Researcher: The target is a DUF302 domain-containing protein. Its site spans helices, strands and a loop, with nonpolar side chains among charged ones.

The target sequence: MKVEEIISKFGFDQTVEFLERSVDENGLKTVSVINAQANLRKIGVETGGNKILEVFHPKLAKEVFDSDLRAGIVPPLRIYIYEENGTTHVETQNAAELFSEFNGLEELGRKVDGMLNSVIKSVK

The starting design, an 86-residue minibinder: MSEEDLAAEELARRRYGVDMDDEEQRRSFRRVLSAVESMVELGFTDEEAAFILQSFFGSNGLDPAVKQAIFEAALETAKARKRARQ

The two are predicted to dock like this:
Amino acid sequence: MKVEEIISKFGFDQTVEFLERSVDENGLKTVSVINAQANLRKIGVETGGNKILEVFHPKLAKEVFDSDLRAGIVPPLRIYIYEENGTTHVETQNAAELFSEFNGLEELGRKVDGMLNSVIKSVK
Amino acid sequence: MSEEDLAAEELARRRYGVDMDDEEQRRSFRRVLSAVESMVELGFTDEEAAFILQSFFGSNGLDPAVKQAIFEAALETAKARKRARQ
């Protein structure tokens, strides 16, 4: 699976906040935030900042549902933010690759990738 | 915050028991409402909307019953707003 990755110029908390704003500004919706640091802390495991933003584009998701229900497994897409050695990393899934397994959806995936790339570049 | 947003949060609190003083519940409701409203406007079924929100329902930090309440409050609000615009 291909992943786009960048190093954020901001600290972890600011990166997450700016990415959520950029998601909205690019026409995407954040449906869930997974906070692995908080979850692991509940069982006694300490980590650096670790979050996943799960995002989708409502209109494009409707097109997926109307054309091929099997591809409904693809959205939402994930933006992964984690700290390592004082540096904040940001990664995204590649939507064109994920949709390429379903007939006629690779171009829709490239459109989503354009939006996701715009989102992560906002903190580069 | 708009009067419309305040009314949605009051309905979620009063009718569904969502705790708007809890930051995680409040932020989750706002995200879910924004997503569900877009999906209702675009003609998603309740089941399609729930499927898109599968990761929210599977996330940790909130009880399953609270997540269900957030989703139902968001659905009621979104459907009411769609009817008011028609």
């Amino acid at each position: 699976m291909k992943v786009e990755e960048i190093i954020s110029k901001f600290g972890f908390d600011q990166t997450v906040e700016f990415l959520e704003r950029s998601v909205d500004e690019n026409g995407l919706k954040t449906v869930s935030v997974i906070n692995a640091q908080a979850n692991l802390r509940k069982i006694g495991v300490e980590t650096g900042g670790n979050k996943i933003l799960e995002v989708f584009h409502p209109k494009l998701a409707k097109e997926v549902f109307d054309s091929d229900l099997r591809a409904g497994i693809v959205p939402p897409l994930r933006i992964y933010i984690y700290e390592e050695n004082g540096t904040t990393h940001v990664e995204t899934q590649n939507a064109a690759e994920l949709f390429s397994e379903f007939n006629g959806l690779e171009e829709l995936g490239r459109k989503v990738d354009g939006m996701l790339n715009s989102v992560i570049k906002s903190v580069k | 915050m708009s009067e419309e947003d305040l009314a949605a949060e009051e309905l979620a609190r009063r009718r569904y028991g969502v705790d708007m003083d809890d930051e995680e519940q409040r932020r989750s409701f706002r995200r879910v409402l924004s997503a569900v409203e877009s999906m209702v406007e675009l003609g998603f079924t309740d089941e399609e909307a729930a499927f898109i929100l599968q990761s929210f329902f599977g996330s940790n930090g909130l009880d399953p019953a609270v997540k269900q309440a957030i989703f139902e409050a968001a659905l009621e609000t979104a459907k009411a707003r769609k009817r008011a615009r028609q």

Modeller: The binder meets that site mainly through its second and third helices. Every structure and outcome here comes from computation rather than measurement.

Researcher: Binder R31, in helix 2, forms a salt bridge with target E20 and rests on V33; binder loop residue N60 grazes target N39. Does R31E with N60Q weaken or strengthen the association?

Modeller: It is predicted to weaken it greatly, leaving no reliable pose. Glutamate may repel target E20, though the swaps aren't separated.

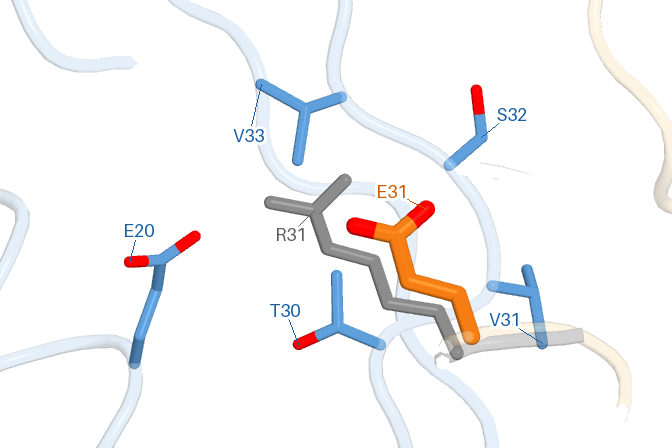
Binder R31E near target E20 and V33, with the old side chain gray, the new one orange and target residues blue. Dashes in these pictures mark polar contacts in a single prediction; the description keeps to bonds found in a majority of the models.

Researcher: Binder A35, in helix 2, touches target F56; S55, in helix 3, hydrogen-bonds to target E54; loop residue V18 has no lasting contact. Does the V18L, A35N and S55M variant lose affinity?

Modeller: Yes, much predicted affinity is lost, and its placement becomes uncertain. A polar amide may suit the aromatic ring poorly, and methionine cannot replace serine's hydrogen bond.

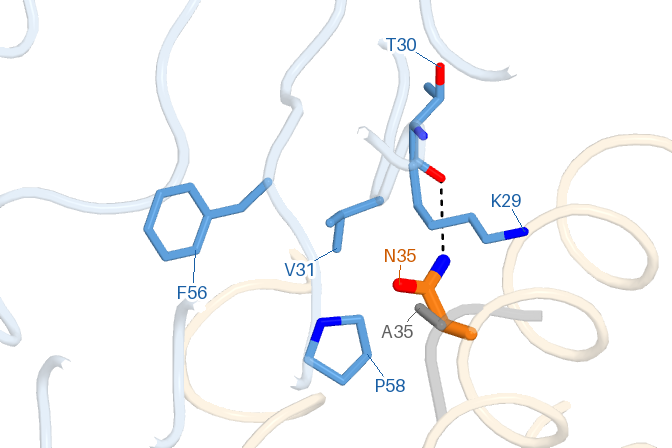
Binder A35N near target V31, F56 and P58.

Researcher: In binder helix 3, I52 lies against target F56 and F65, and L53 against target V31. How would you characterise the impact of I52D with L53M on the bound state?

Modeller: The modelled bound state is severely destabilised, with no dependable pose. The likely cost is stripping water from a charged aspartate beside two aromatic rings.

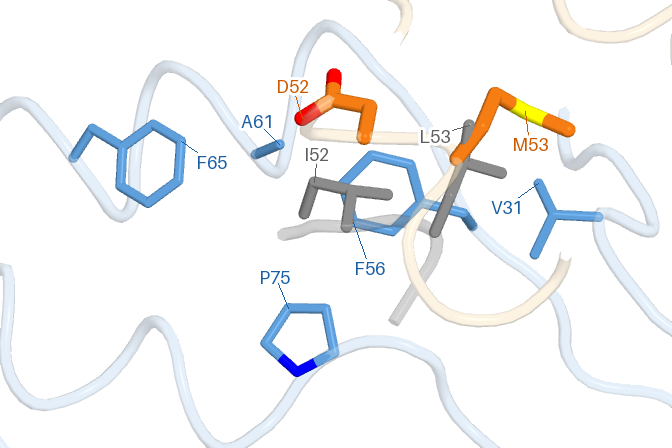
Binder I52D and L53M near target V31, F56 and F65.

Researcher: Binder V32 grazes target V31, L42 contacts target P58 and K59, and F51, in helix 3, leans on target F65. Would V32I, L42I and F51V together outcompete the running best?

Modeller: No, the variant is predicted to lose. Binder I32 sits closer against target V31 and I42 touches target P58 and K62, but V51 hardly reaches target F65, and binder S55 loses its hydrogen bond. Shrinking the aromatic side chain may outweigh packing gained elsewhere.

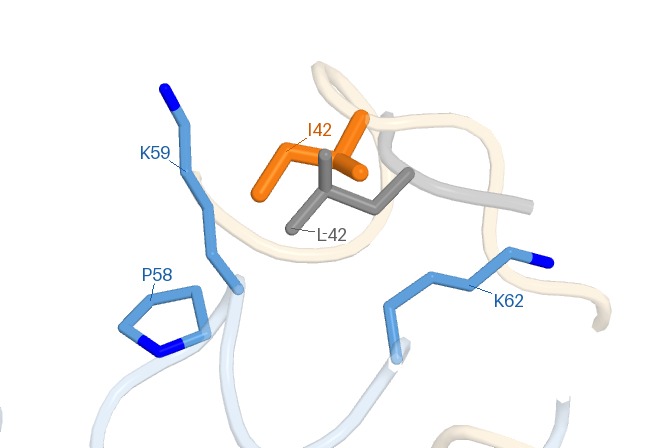
Binder L42I near target P58, K59 and K62.

Researcher: The binder's own F56, in a loop, skims target V31 and S32, while its N60 skims target N39. Does F56R with N60S weaken or strengthen the association?

Modeller: It weakens it in the prediction. Binder R56 hydrogen-bonds to target P75's backbone and touches P76, while binder S60 brushes target N35 and N39. The cost may lie elsewhere: binder S55 loses its bond to target E54, and binder E48 approaches the similarly charged target D66.

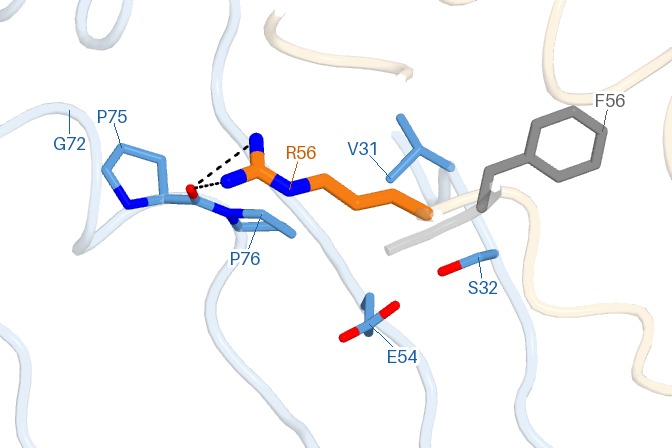
Binder F56R near target V31, S32, P75 and P76.

Researcher: Binder R27 pairs with target E20 and S34 hydrogen-bonds to target K29. In helix 3, binder E48 forms a salt bridge with target K62 and touches F65. Does the R27K, S34P and E48A variant lose affinity?

Modeller: Yes, computed affinity falls sharply, and no convincing pose remains. Proline may distort helix 2 as well as remove a hydrogen bond, but three contacts change at once.

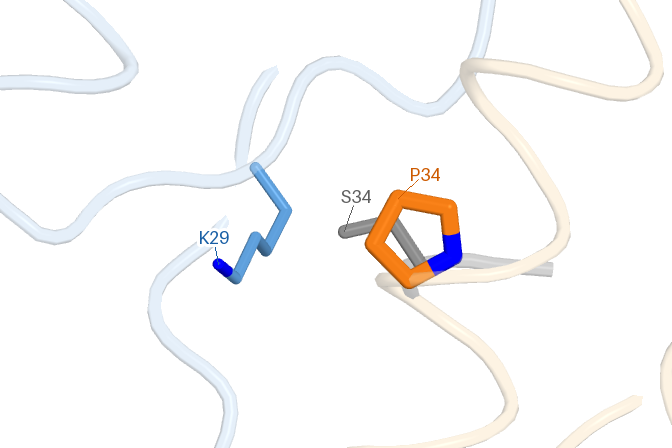
Binder S34P beside target K29.

Researcher: In binder helix 2, M39 touches target F56, and L42 touches target P58 and K59. What do M39I and L42Q do to the bound state?

Modeller: They are predicted to destabilise it greatly, leaving the pose unresolved. Branched isoleucine may fit worse than flexible methionine, and glutamine makes a nonpolar contact polar.

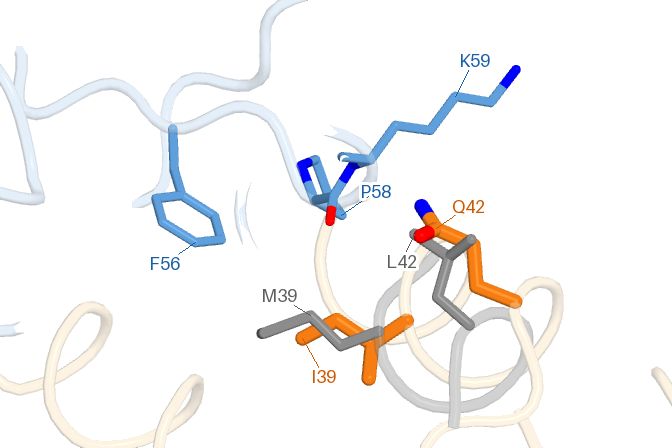
Binder L42Q and M39I near target F56, P58 and K59.

Researcher: Binder S38, in helix 2, rests on target P58, and S55 bonds to target E54. Would S38Q with S55K outcompete the running best?

Modeller: No, it would be expected to lose. Binder Q38 touches target K29 and P58, while K55 trades the E54 bond for one to target G72's backbone. These contacts don't clearly explain the decline.

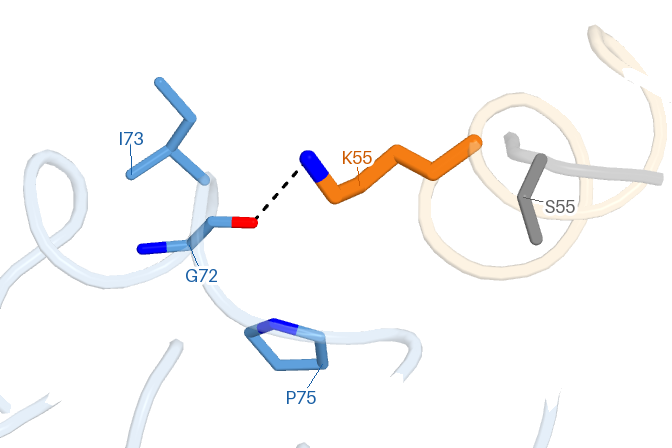
Binder S55K near target G72, I73 and P75, with the old binder laid onto the new pose.

Researcher: Binder L42 meets target P58 and K59, F51 meets target F65, and loop residue G61 has no regular partner. Do L42F, F51D and G61L weaken or strengthen the association?

Modeller: They weaken the predicted association drastically, and no trustworthy pose emerges. Aspartate is probably a poor neighbour for target F65, and phenylalanine may crowd target P58.

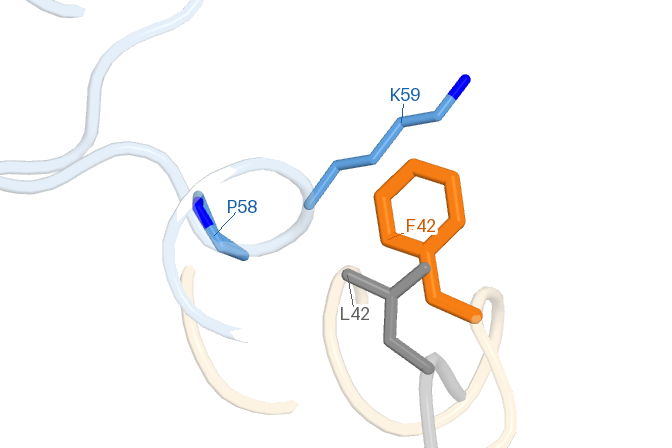
Binder L42F near target P58 and K59.

Researcher: Binder A35 sits against target F56, and N60 just reaches target N39. Does the A35L and N60D variant lose affinity?

Modeller: Yes, a large loss is predicted, with no settled pose. Both asparagine and leucine at binder position 35 accompany steep declines, suggesting limited room, although neither swap comes alone.

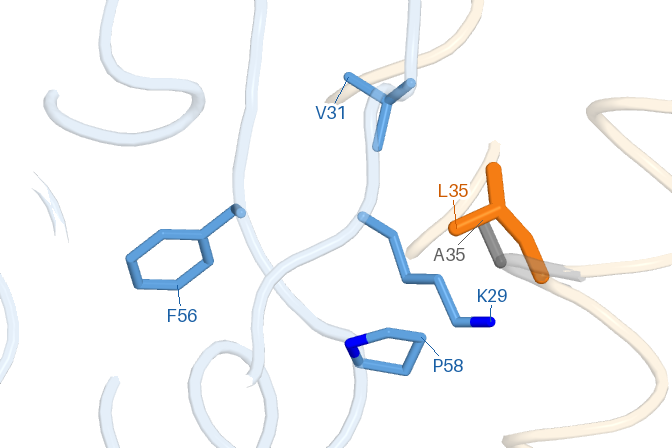
Binder A35L near target K29, V31, F56 and P58.

Researcher: Binder E48 contacts target K62 and F65, and L53 contacts target V31. How would you characterise the impact of E48L with L53E?

Modeller: The computed bound state is heavily destabilised and its geometry uncertain. Leucine offers target K62 no polar partner, while glutamate puts charge beside a valine; either could be responsible.

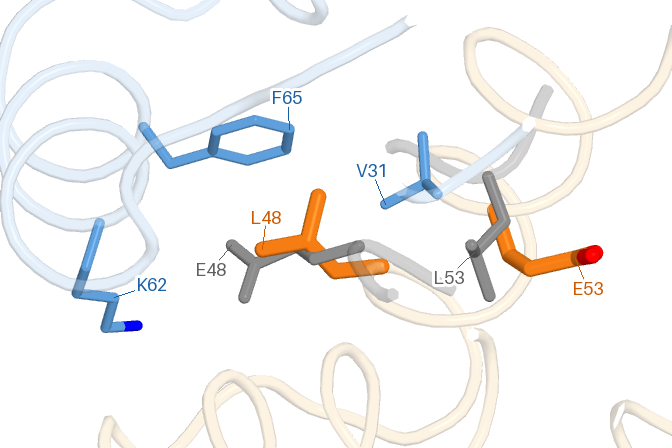
Binder E48L and L53E near target V31, K62 and F65, with the variant laid onto the earlier pose.

Researcher: Again, binder E48 meets target K62 and F65, and N60 grazes target N39. Would E48D with N60V outcompete the running best?

Modeller: No, it is predicted to lose badly, without a credible pose. Aspartate keeps the charge but may lack the reach, and valine may suit the loop poorly.

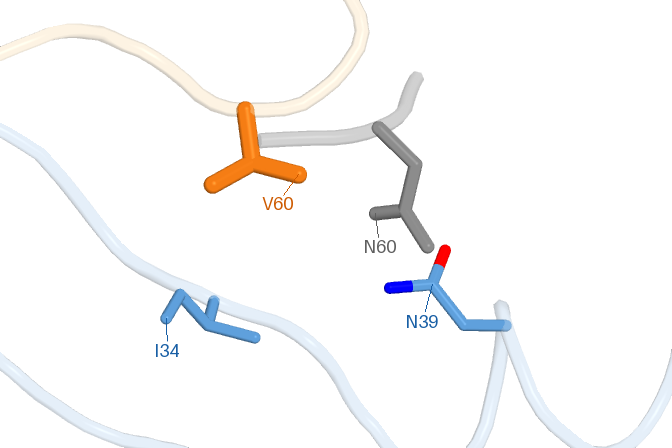
Binder N60V near target I34 and N39.

Researcher: Binder R31 contacts target E20 and V33, A35 contacts target F56, and E48 contacts target K62 and F65. Do R31S, A35M and E48P weaken or strengthen the association?

Modeller: They weaken the modelled association severely, and the binder cannot be placed reliably. Lost arginine contacts, crowding by methionine and a proline within helix 3 are all plausible causes. The starting design remains the running best.

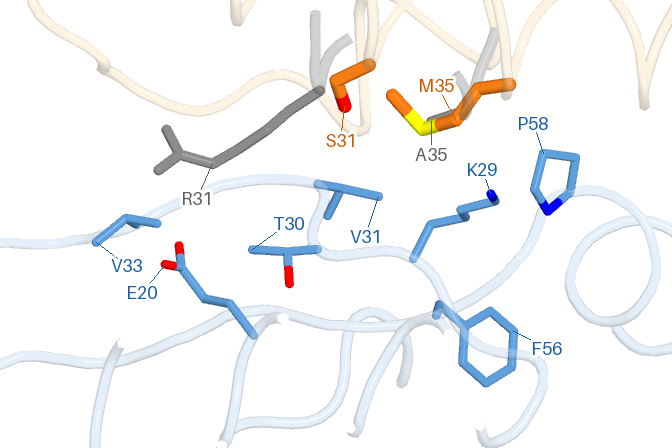
Binder R31S and A35M near target E20, V33 and F56.

Researcher: Binder I52 touches target F56 and F65, S55 bonds to target E54, and loop residue F57 has no persistent contact. Does the I52L, S55N and F57Q variant lose affinity?

Modeller: No, it gains predicted affinity, and all three swaps enter the running best. Binder L52 keeps both aromatic partners and adds target P75. Binder N55 hydrogen-bonds to the backbone of target G72 and P75, and binder Q57's backbone bonds to target E54. Broader packing and these bonds probably help together, though binder E48 now lies near negatively charged target D66.

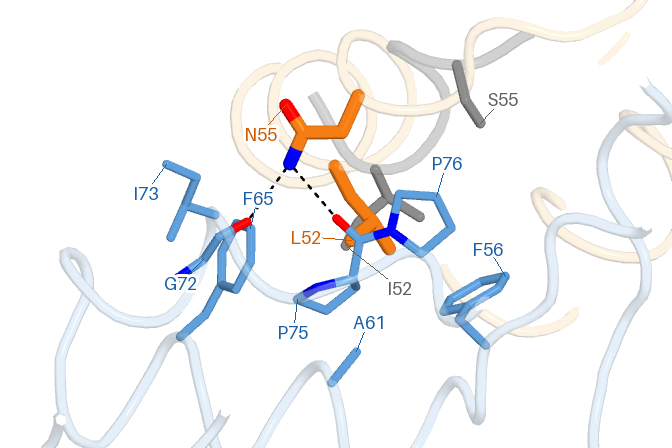
Binder I52L and S55N near target F56, F65, G72 and P75.

Researcher: Binder N55 now holds the backbone of target G72 and P75, and binder loop residue G58 bonds through its backbone to target E54. How do N55T and G58Y affect the bound state?

Modeller: It is greatly destabilised in the prediction. Neither new residue keeps a steady contact, the pose shifts, and binder L52 leaves target F56. Threonine may be too short for asparagine's bonds, and tyrosine may displace the loop.

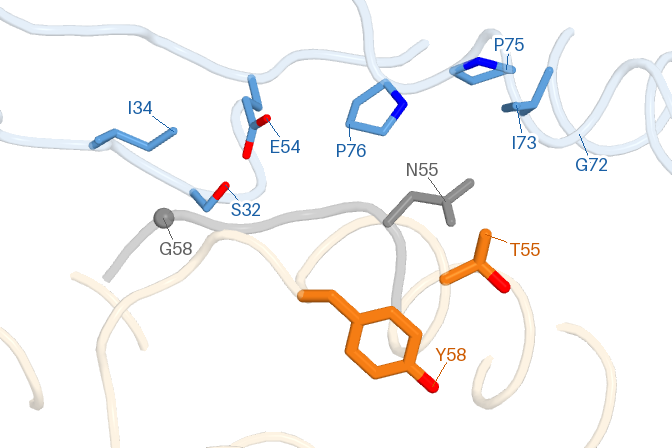
Binder N55T and G58Y near target E54, G72 and P75.

Researcher: In the running best, binder E48 pairs with target K62, touches F65 and lies near D66; binder G58's backbone bonds to target E54. Would E48Q with G58L outcompete it?

Modeller: Yes, by a wide predicted margin, so both swaps are kept. Binder Q48 hydrogen-bonds to target K62 and D66 while still touching F65. Binder L58's backbone bonds to target S32 and the backbone of V33, although binder S59 loses its own V33 bond. The neutral amide plausibly relieves repulsion, and the loop may fit the strand better, but neither swap can take sole credit.

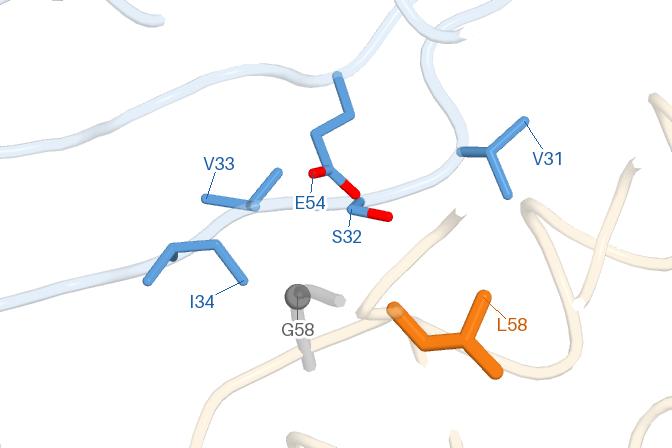
Binder G58L near target S32, V33 and E54.

Researcher: Binder S38 rests on target P58, and L53 now only brushes target V31. Does S38D with L53I weaken or strengthen the association?

Modeller: It is predicted to weaken it. Binder D38 keeps target P58 and gains a salt bridge with K29, but binder I53 has no steady contact. Binder Q48 and G43 also lose their hydrogen bonds to the target, which may outweigh the new bridge.

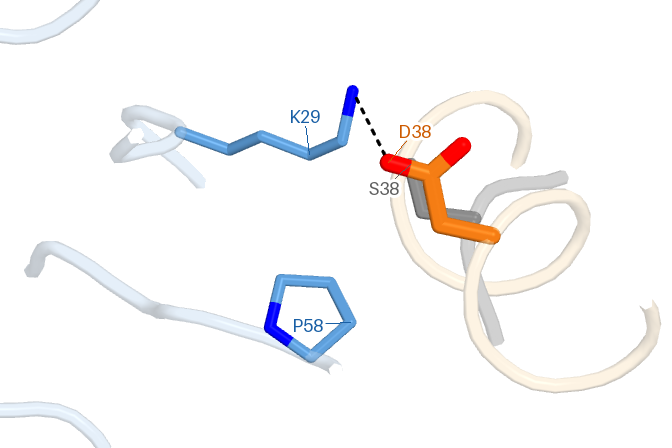
Binder S38D near target K29 and P58.

Researcher: Which design is best overall?

Modeller: The one carrying E48Q, I52L, S55N, F57Q and G58L. It is predicted to bind far better than the start, with a confidently modelled interface.

Its sequence: MSEEDLAAEELARRRYGVDMDDEEQRRSFRRVLSAVESMVELGFTDEQAAFLLQNFQLSNGLDPAVKQAIFEAALETAKARKRARQ

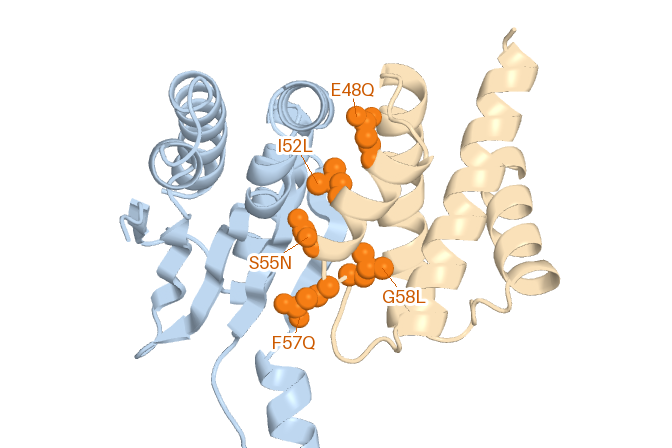
The whole final complex, with the target pale blue, the binder pale orange and side chains that differ from the start as orange spheres.

Researcher: What does this target want from a binder?

Modeller: The predictions favor nonpolar cover for target F56, P58, F65 and P75: a small alanine at binder position 35, methionine at 39, leucines at 42 and 52, and an aromatic ring at 51. Around that core they favor neutral hydrogen-bonding groups, with binder Q48 meeting target K62 and D66, and binder N55 reaching the target backbone. Binder R31 and S34 contact the target strand, as do the backbones of binder Q57 and L58.

They disfavor charge at binder positions 51 to 53, bulk at 35, prolines within the contacting helices, and a new salt bridge that costs existing hydrogen bonds. Because the swaps always come in groups, each single-position preference remains an inference.